The binder covers a mostly helical surface of the lysozyme inhibitor LprI-like N-terminal domain-containing protein from Acidobacteriota. On this surface, hydrophobic side chains lie beside charged ones and a short, glycine-containing loop.

The target sequence is: MKRGLKPLALASELFVAFLLASIPARAQHMNEKDSPCGNVAVTVDLFNCLSKARDSSDAKLNSLYKTLRKRLDATDGERLTVAQRLWIQYRDANCSAERKLYEGGTASSAAYLACLEAMTRARTKELAVTYAVKLK

The starting binder, a 74-residue minibinder, is: MESNLTREEMQNFLQDAMNELREIMKANKGSDIYERAKRMYREARRVKHDASPETFRRFYEAYARFQSHVRSAQ

This is the structural model for those sequences.
């Protein structure tokens, strides 16, 4: 009785299934070098880490926005608010699109949060450049 | 789990977990993993209707333990 004719095939099937389940092609934002959760391998722990990181990035952007609203006159403040509303719509649509590239599983939820975090962190840097003369 | 997840974000996670659980059930028919996945699926569906942060947190922690169990059994 000959067994092990396909021990490599069986191991291949298990590794492929496991790898496919754990490689929903990491979202582009989760693969960034400065991703705050880059070292988290387990998807459930990754979702939790990204949820906290998104809250932190959101808080930093909101703090900068409030500082700028206090320092800008009414006309320039309104220009900032218009731009920020459009940017929020853009961010939400962009991150929804990235999420939809995943075919299900909780990696889709992690990809969404990673996108929100990364875009929000980048927007804070962008506003700091745009308004540098008002921030000293 | 301490975060400012929105209701929509919790709903999306629960739907994604249900999709993932269906695939686990398909791959593990007739096993203890299948029966555990079926129970987790029913709980996820129940929690989607409630959507409270506390009920979601309890499900999330149970799902993390379930995921760990599935990994150790394979």
């Amino acid at each position: 009785m000959k067994r092990g004719l396909k021990p490599l095939a069986l191991a291949s099937e298990l590794f492929v299934a496991f790898l496919l389940a754990s490689i929903p092609a990491r979202a582009q934002h989760m693969n960034e070098k400065d991703s705050p959760c880059g070292n988290v391998a387990v998807t459930v722990d990754l979702f939790n880490c990204l949820s906290k990181a998104r809250d932190s990035s959101d808080a930093k952007l909101n703090s900068l926005y409030k500082t700028l609203r206090k320092r800008l006159d009414a006309t320039d403040g309104e220009r900032l608010t218009v731009a920020q509303r459009l940017w929020i719509q853009y961010r939400d649509a962009n991150c929804s699109a990235e999420r939809k590239l995943y075919e299900g599983g909780t990696a889709s939820s992690a990809a969404y949060l990673a996108c929100l975090e990364a875009m929000t962190r980048a927007r804070t840097k962008e506003l700091a450049v745009t308004y540098a003369v008002k921030l000293k | 789990m301490e975060s400012n997840l929105t209701r929509e974000e919790m709903q999306n996670f629960l739907q994604d977990a249900m999709n993932e659980l269906r695939e686990i059930m398909k791959a593990n028919k007739g096993s203890d993993i299948y029966e555990r996945a079926k129970r987790m699926y029913r709980e996820a569906r129940r929690v989607k209707h409630d959507a409270s942060p506390e009920t979601f947190r309890r499900f999330y922690e149970a799902y993390a333990r379930f995921q760990s169990h599935v990994r150790s059994a394979q």

The binder's first helix sets E9 against target R54, D16 against R99 and S109, E20 against G105 and T106, and F13 against F47. Its third helix covers target V44 with Y60, Y63, A64 and Q67. All structures and binding outcomes here come from a predictive model, not from measurement. Each mutant is made from the best design so far and compared with it.

With the binder replacements N28F and M40V, predicted binding drops sharply. Neither N28, in a loop, nor M40, in the second helix, has a lasting contact with the target, yet the mutant cannot be placed on it reliably. The contacts do not explain this, although the binder's own fold may be disturbed.

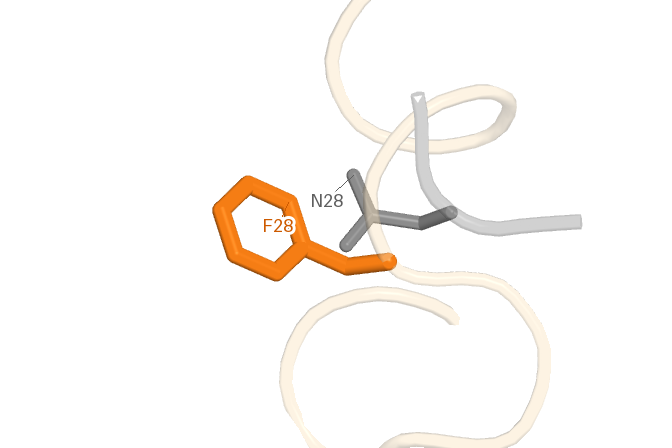
N28F, with no target residue near enough to draw; close-ups show the old side chain in gray, the new in orange and target residues in blue. Only one of the repeated predictions is pictured each time, with dashes for its possible hydrogen bonds; the text follows the consensus of the predictions, so the two can differ.

The N12H, F56M, R71E mutant is predicted to be a much worse binder. N12, in the first helix, rests on target R99, while F56 and R71, in the third, make no consistent contact. No dependable complex emerges, and the loss cannot be assigned to any one replacement.

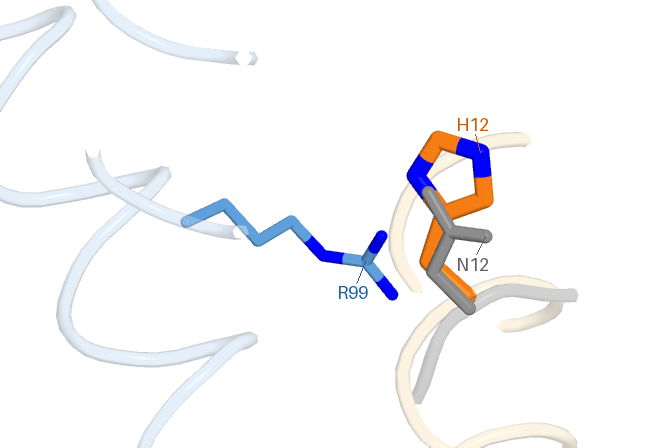
N12H beside target R99.

Given E9D and Y60K, the binder is expected to hold the target about as strongly as before. In a shifted pose, D9 keeps the salt bridge to target R54 but loses the contact E9 had with Y112. K60 still lies against V44 and F47 and hydrogen bonds to N48, suggesting that its long carbon chain can stand in for a ring. The starting design is retained.

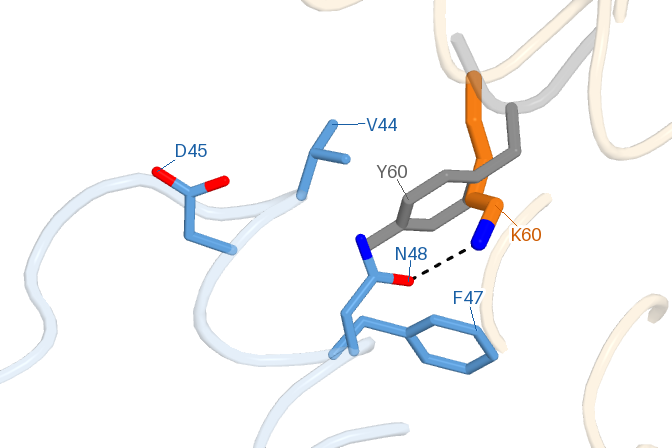
Y60K with target V44, D45, F47 and N48.

As a result of M1Q, E20I and Y60I, predicted affinity decreases. Q1 leaves target F47 and N48, I20 touches T106 without the hydrogen bond that E20 made, and I60 only grazes V44 and N48. The pose moves, and binder D16 loses its salt bridge to R99. Any of these losses could contribute.

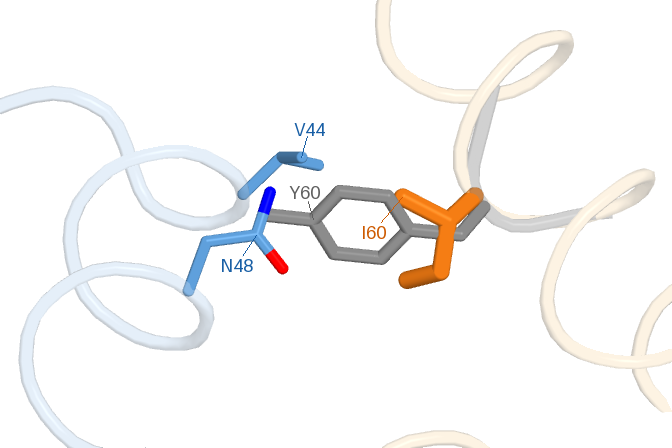
Y60I near target V44 and N48, with the old binder overlaid on the new pose.

The Y60F mutant performs on par with the best design so far in the model, and is not adopted. Removing the hydroxyl removes the hydrogen bonds to the backbone of target V44 and N48, but the ring still covers V44, F47 and N48. Packing therefore appears to matter more here than those bonds.

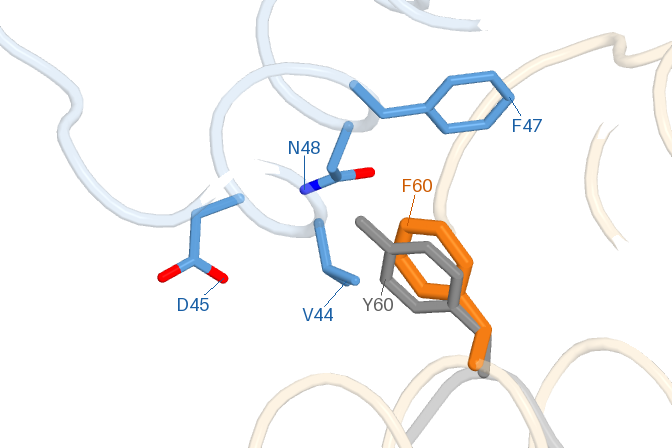
Y60F with target V44, D45, F47 and N48.

With E9P, the computed standing is far below that of the best design so far. E9 pairs with target R54 and leans on Y112, whereas the mutant finds no convincing position. Proline has no charge to offer R54 and may also distort the first helix.

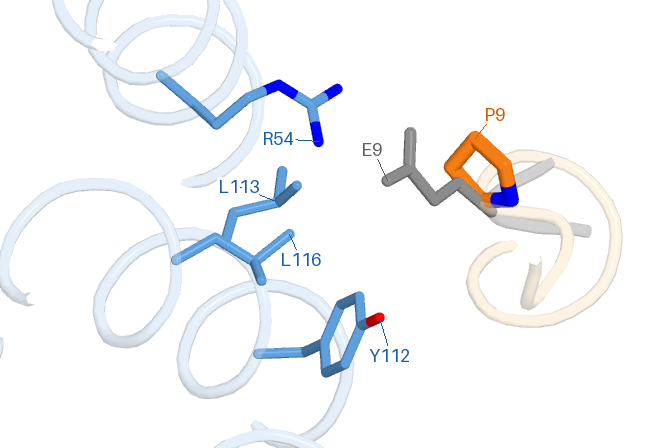
E9P overlaid on the earlier pose, with target R54, Y112, L113 and L116.

Predicted binding falls steeply with D16Y. Binder D16 forms a salt bridge with target R99, hydrogen bonds to the side chain and backbone of S109, and fits against G105 and T106. The mutant yields no reliable complex, probably because a bulky, neutral ring cannot take the place of a small carboxylate in this polar niche.

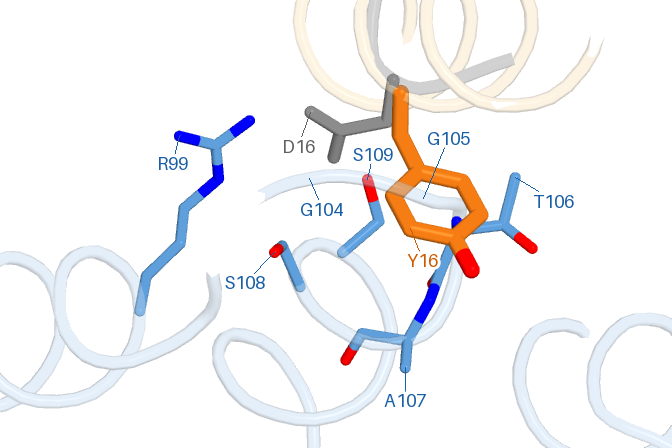
D16Y overlaid on the earlier pose, with target R99 and G104 through S109.

The M1Y, R71V mutant is a worse binder in the prediction. At the binder's N terminus, M1 touches target F47 and N48, but Y1 reaches only N48. Position 71 stays clear of the target with either residue. The lost F47 contact may matter, as may valine's low preference for helices.

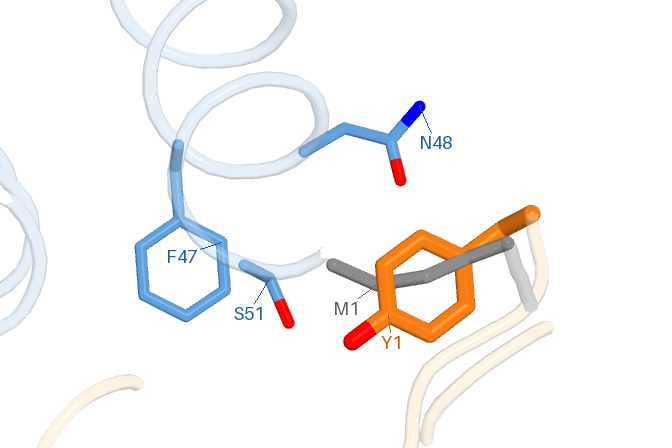
M1Y with target F47, N48 and S51.

Carrying E20K, the binder is expected to bind much less strongly. E20 lies against target G105 and accepts a hydrogen bond from the backbone of T106. Lysine's charged amine cannot accept such a bond, a plausible reason why the model finds no settled arrangement.

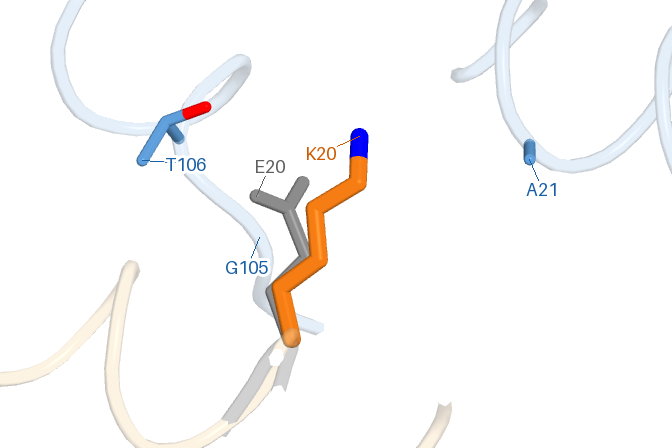
E20K overlaid on the earlier pose, with target A21, G105 and T106.

With A64R, predicted affinity increases. A64, in the third helix, touches only target V44. Arginine keeps that contact and extends to form a salt bridge with D45, so it suits a site where a hydrophobic residue adjoins an acidic one. This mutant becomes the best design so far.

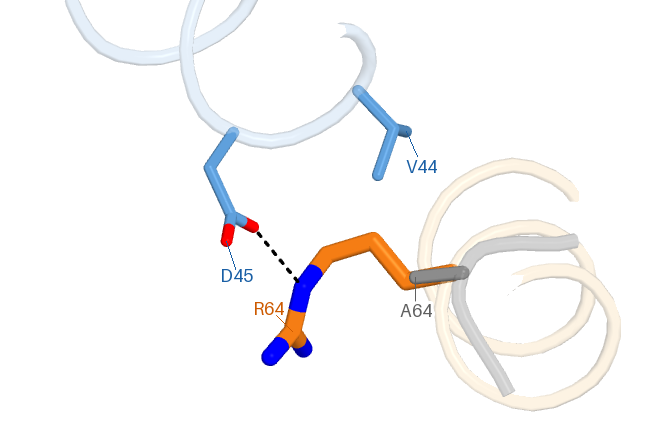
A64R with target V44 and D45.

The E9G mutant performs far worse in the model. Glycine offers nothing to target R54 or Y112, which E9 contacts, and it tends to loosen helices. No trustworthy complex is obtained.

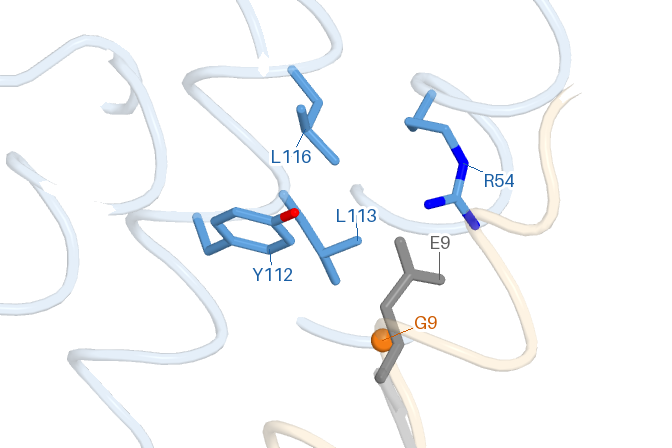
E9G with target R54, Y112, L113 and L116.

E9I also leaves the binder far behind in predicted binding, without a clear placement. Isoleucine might seem suited to target Y112 and the nearby leucines, but it cannot pair with R54. Since aspartate is tolerated while proline, glycine and isoleucine are not, the negative charge is the likely requirement.

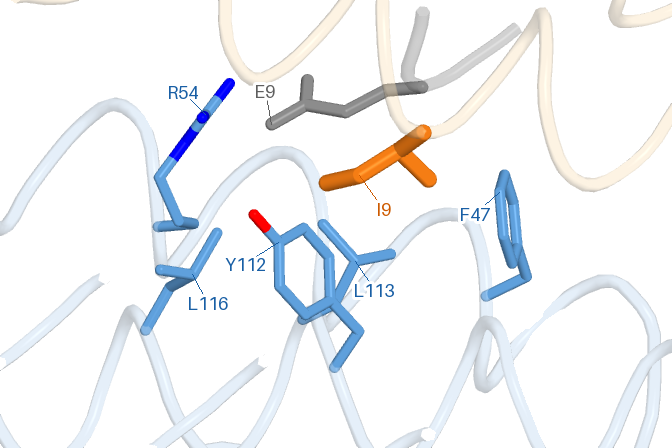
E9I with target F47, R54, Y112, L113 and L116.

With E2A, N12H and K29P together, predicted binding rises. E2 only brushes target K52 and D55, whereas A2 settles against S51. H12 keeps the contact of N12 with R99, adds a hydrogen bond to it and reaches S109. Position 29, in a loop, remains off the interface. Elsewhere, binder F56 meets target F47, while R64 loses its salt bridge and N4 its hydrogen bond to D55. No single replacement can be credited, and all three are carried forward.

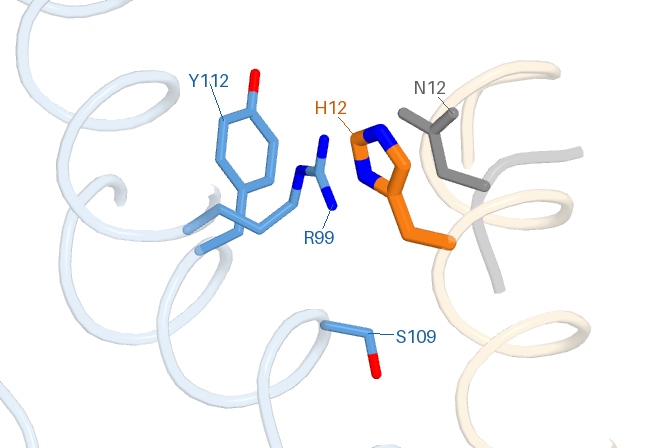
N12H with target R99, S109 and Y112.

The L5A, R64I mutant is predicted to be a much poorer binder. L5 rests on target F47 and R64 on V44, and the mutant has no reliable pose. Alanine may be too short to cover F47, and isoleucine gives up any chance of pairing with D45, but the two effects cannot be separated.

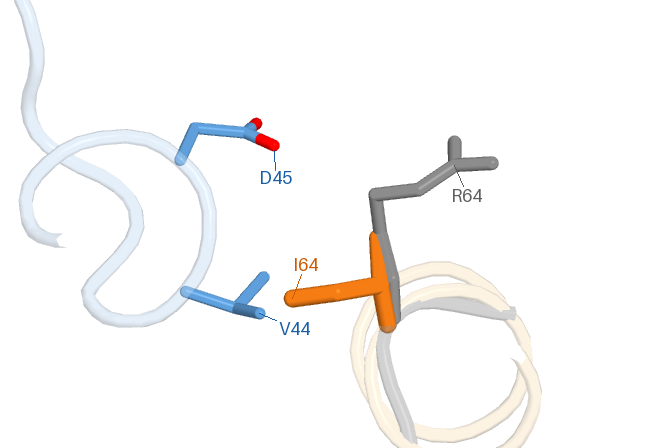
R64I overlaid on the earlier pose, with target V44 and D45.

With F13L, the binder is expected to attach far less strongly. F13 now spans target V44 and F47, and after the replacement the model cannot seat the binder with confidence. Leucine is also hydrophobic, so the size and flat face of the ring are probably what this site needs.

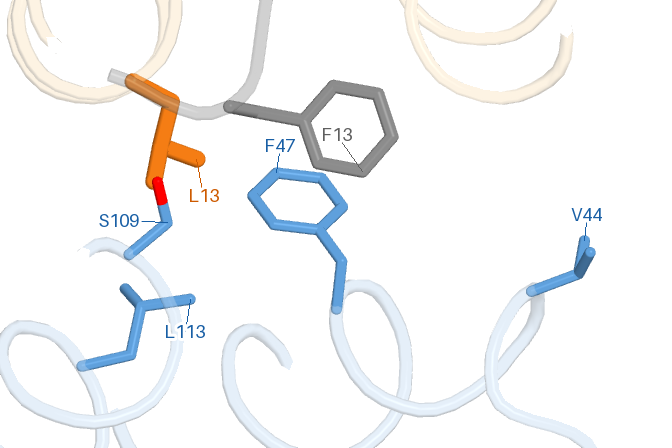
F13L with target V44, F47, S109 and L113.

After Y60R, predicted affinity holds about level. In the current design, Y60 lies on target V44 and hydrogen bonds to its backbone. R60 covers V44 and F47 and bonds to N48, much as lysine does. Binder R64 regains its salt bridge with D45, but Q67 leaves V44 for V42 and A2 leaves S51. The changes seem to cancel, and tyrosine stays.

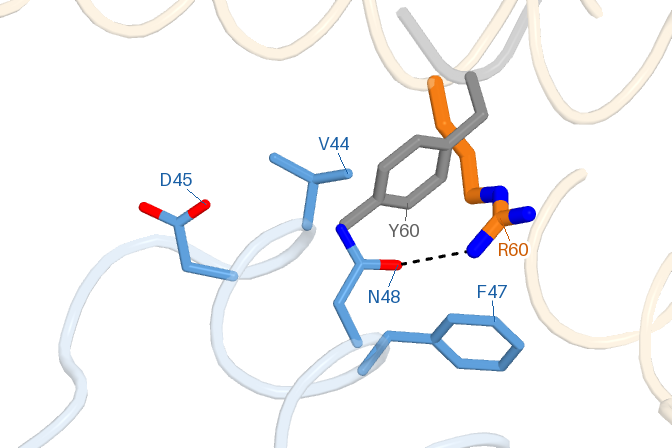
Y60R with target V44, D45, F47 and N48.

The M1Q, N19Q, E20V mutant performs far worse in the prediction, with no credible complex. M1 hardly meets the target, but N19 hydrogen bonds to the backbone of target G104 and G105, and E20 now bonds to T43 and touches T106. Disrupting these polar contacts is a likely cause, though no replacement is isolated.

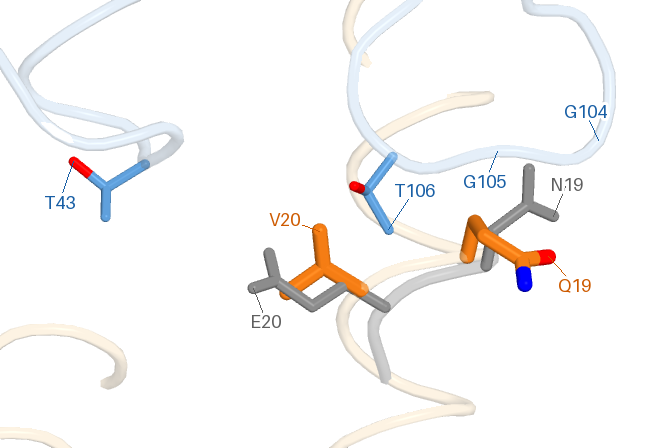
N19Q and E20V with target T43, G104, G105 and T106.

With M1H, the computed standing matches the best design so far, which is kept. M1 only skims target N48, while H1 lies against K52. Binder E20 gains packing with T43, but A2 and F56 lose theirs with S51 and F47. The terminal residue seems to contribute little in this design.

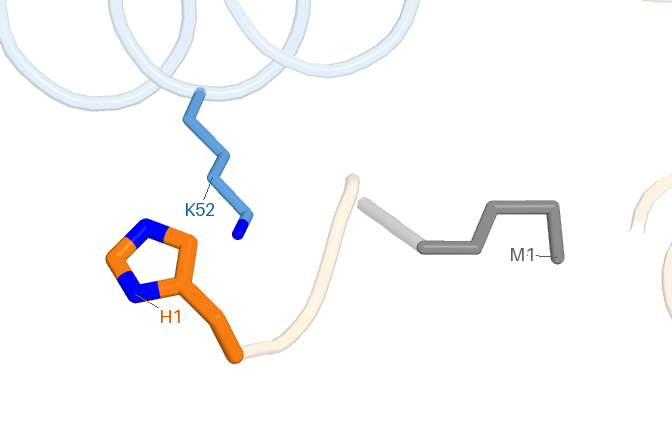
M1H beside target K52, with the old binder overlaid on the new pose.

Given H12N and Y60L, predicted binding rises. Restored N12 still rests on target R99 but gives up the histidine's hydrogen bond and its contact with S109. L60 loses the tyrosine's backbone hydrogen bond and covers F47 as well as V44. Binder D16 recovers its salt bridge to R99, and F13 moves from V44 toward T106 and S109. Better hydrophobic fit and the recovered charge pair may both help, though neither replacement is tested alone. Both are kept.

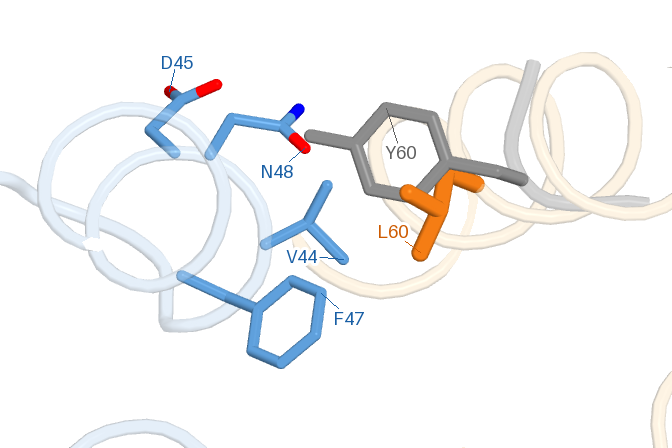
Y60L with target V44, D45, F47 and N48.

This mutant is the best design overall, with a confidently modelled interface and far better predicted binding than the start. It differs from the starting binder by E2A, K29P, Y60L and A64R.

Its sequence is: MASNLTREEMQNFLQDAMNELREIMKANPGSDIYERAKRMYREARRVKHDASPETFRRFLEAYRRFQSHVRSAQ

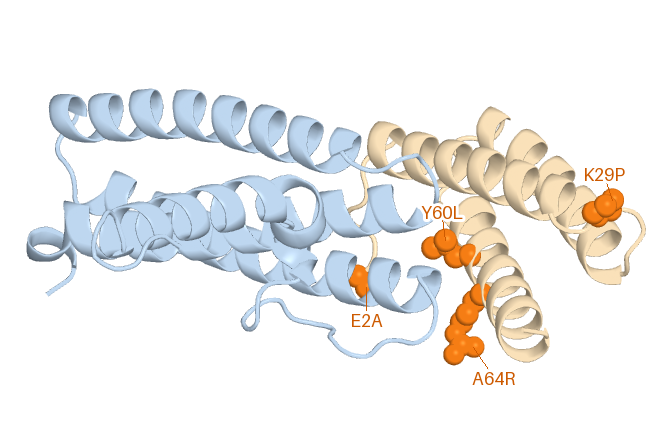
The final complex, with the target in pale blue, the binder in pale orange and side chains that differ from the start as orange spheres.

The predictions favor a binder that covers target V44 and F47 with hydrophobic side chains and surrounds them with matched polar contacts. Binder position 13 prefers phenylalanine to leucine, with L5 and F56 joining it on F47 and Y63 covering V44. Position 60 is more permissive: leucine features in the best design, and aromatic or long basic residues also serve, apparently because they pack against this patch.

Around that center, the predictions favor an acid at binder position 9 for target R54, aspartate at 16 for R99 and S109, and glutamate at 20 for T106. Arginine at 64, able to reach D45, is the only gain traced to a single replacement. N12 rests on R99, and in the final model Q67 and R71 add hydrogen bonds along target A41 to V44. The changes to avoid are removing the charge at 9, putting a bulky ring at 16, shrinking the ring at 13 and placing a positive charge at 20, where mutants containing hydrophobic residues also fare poorly. Positions away from the interface call for care too, since replacements there can abolish the predicted complex.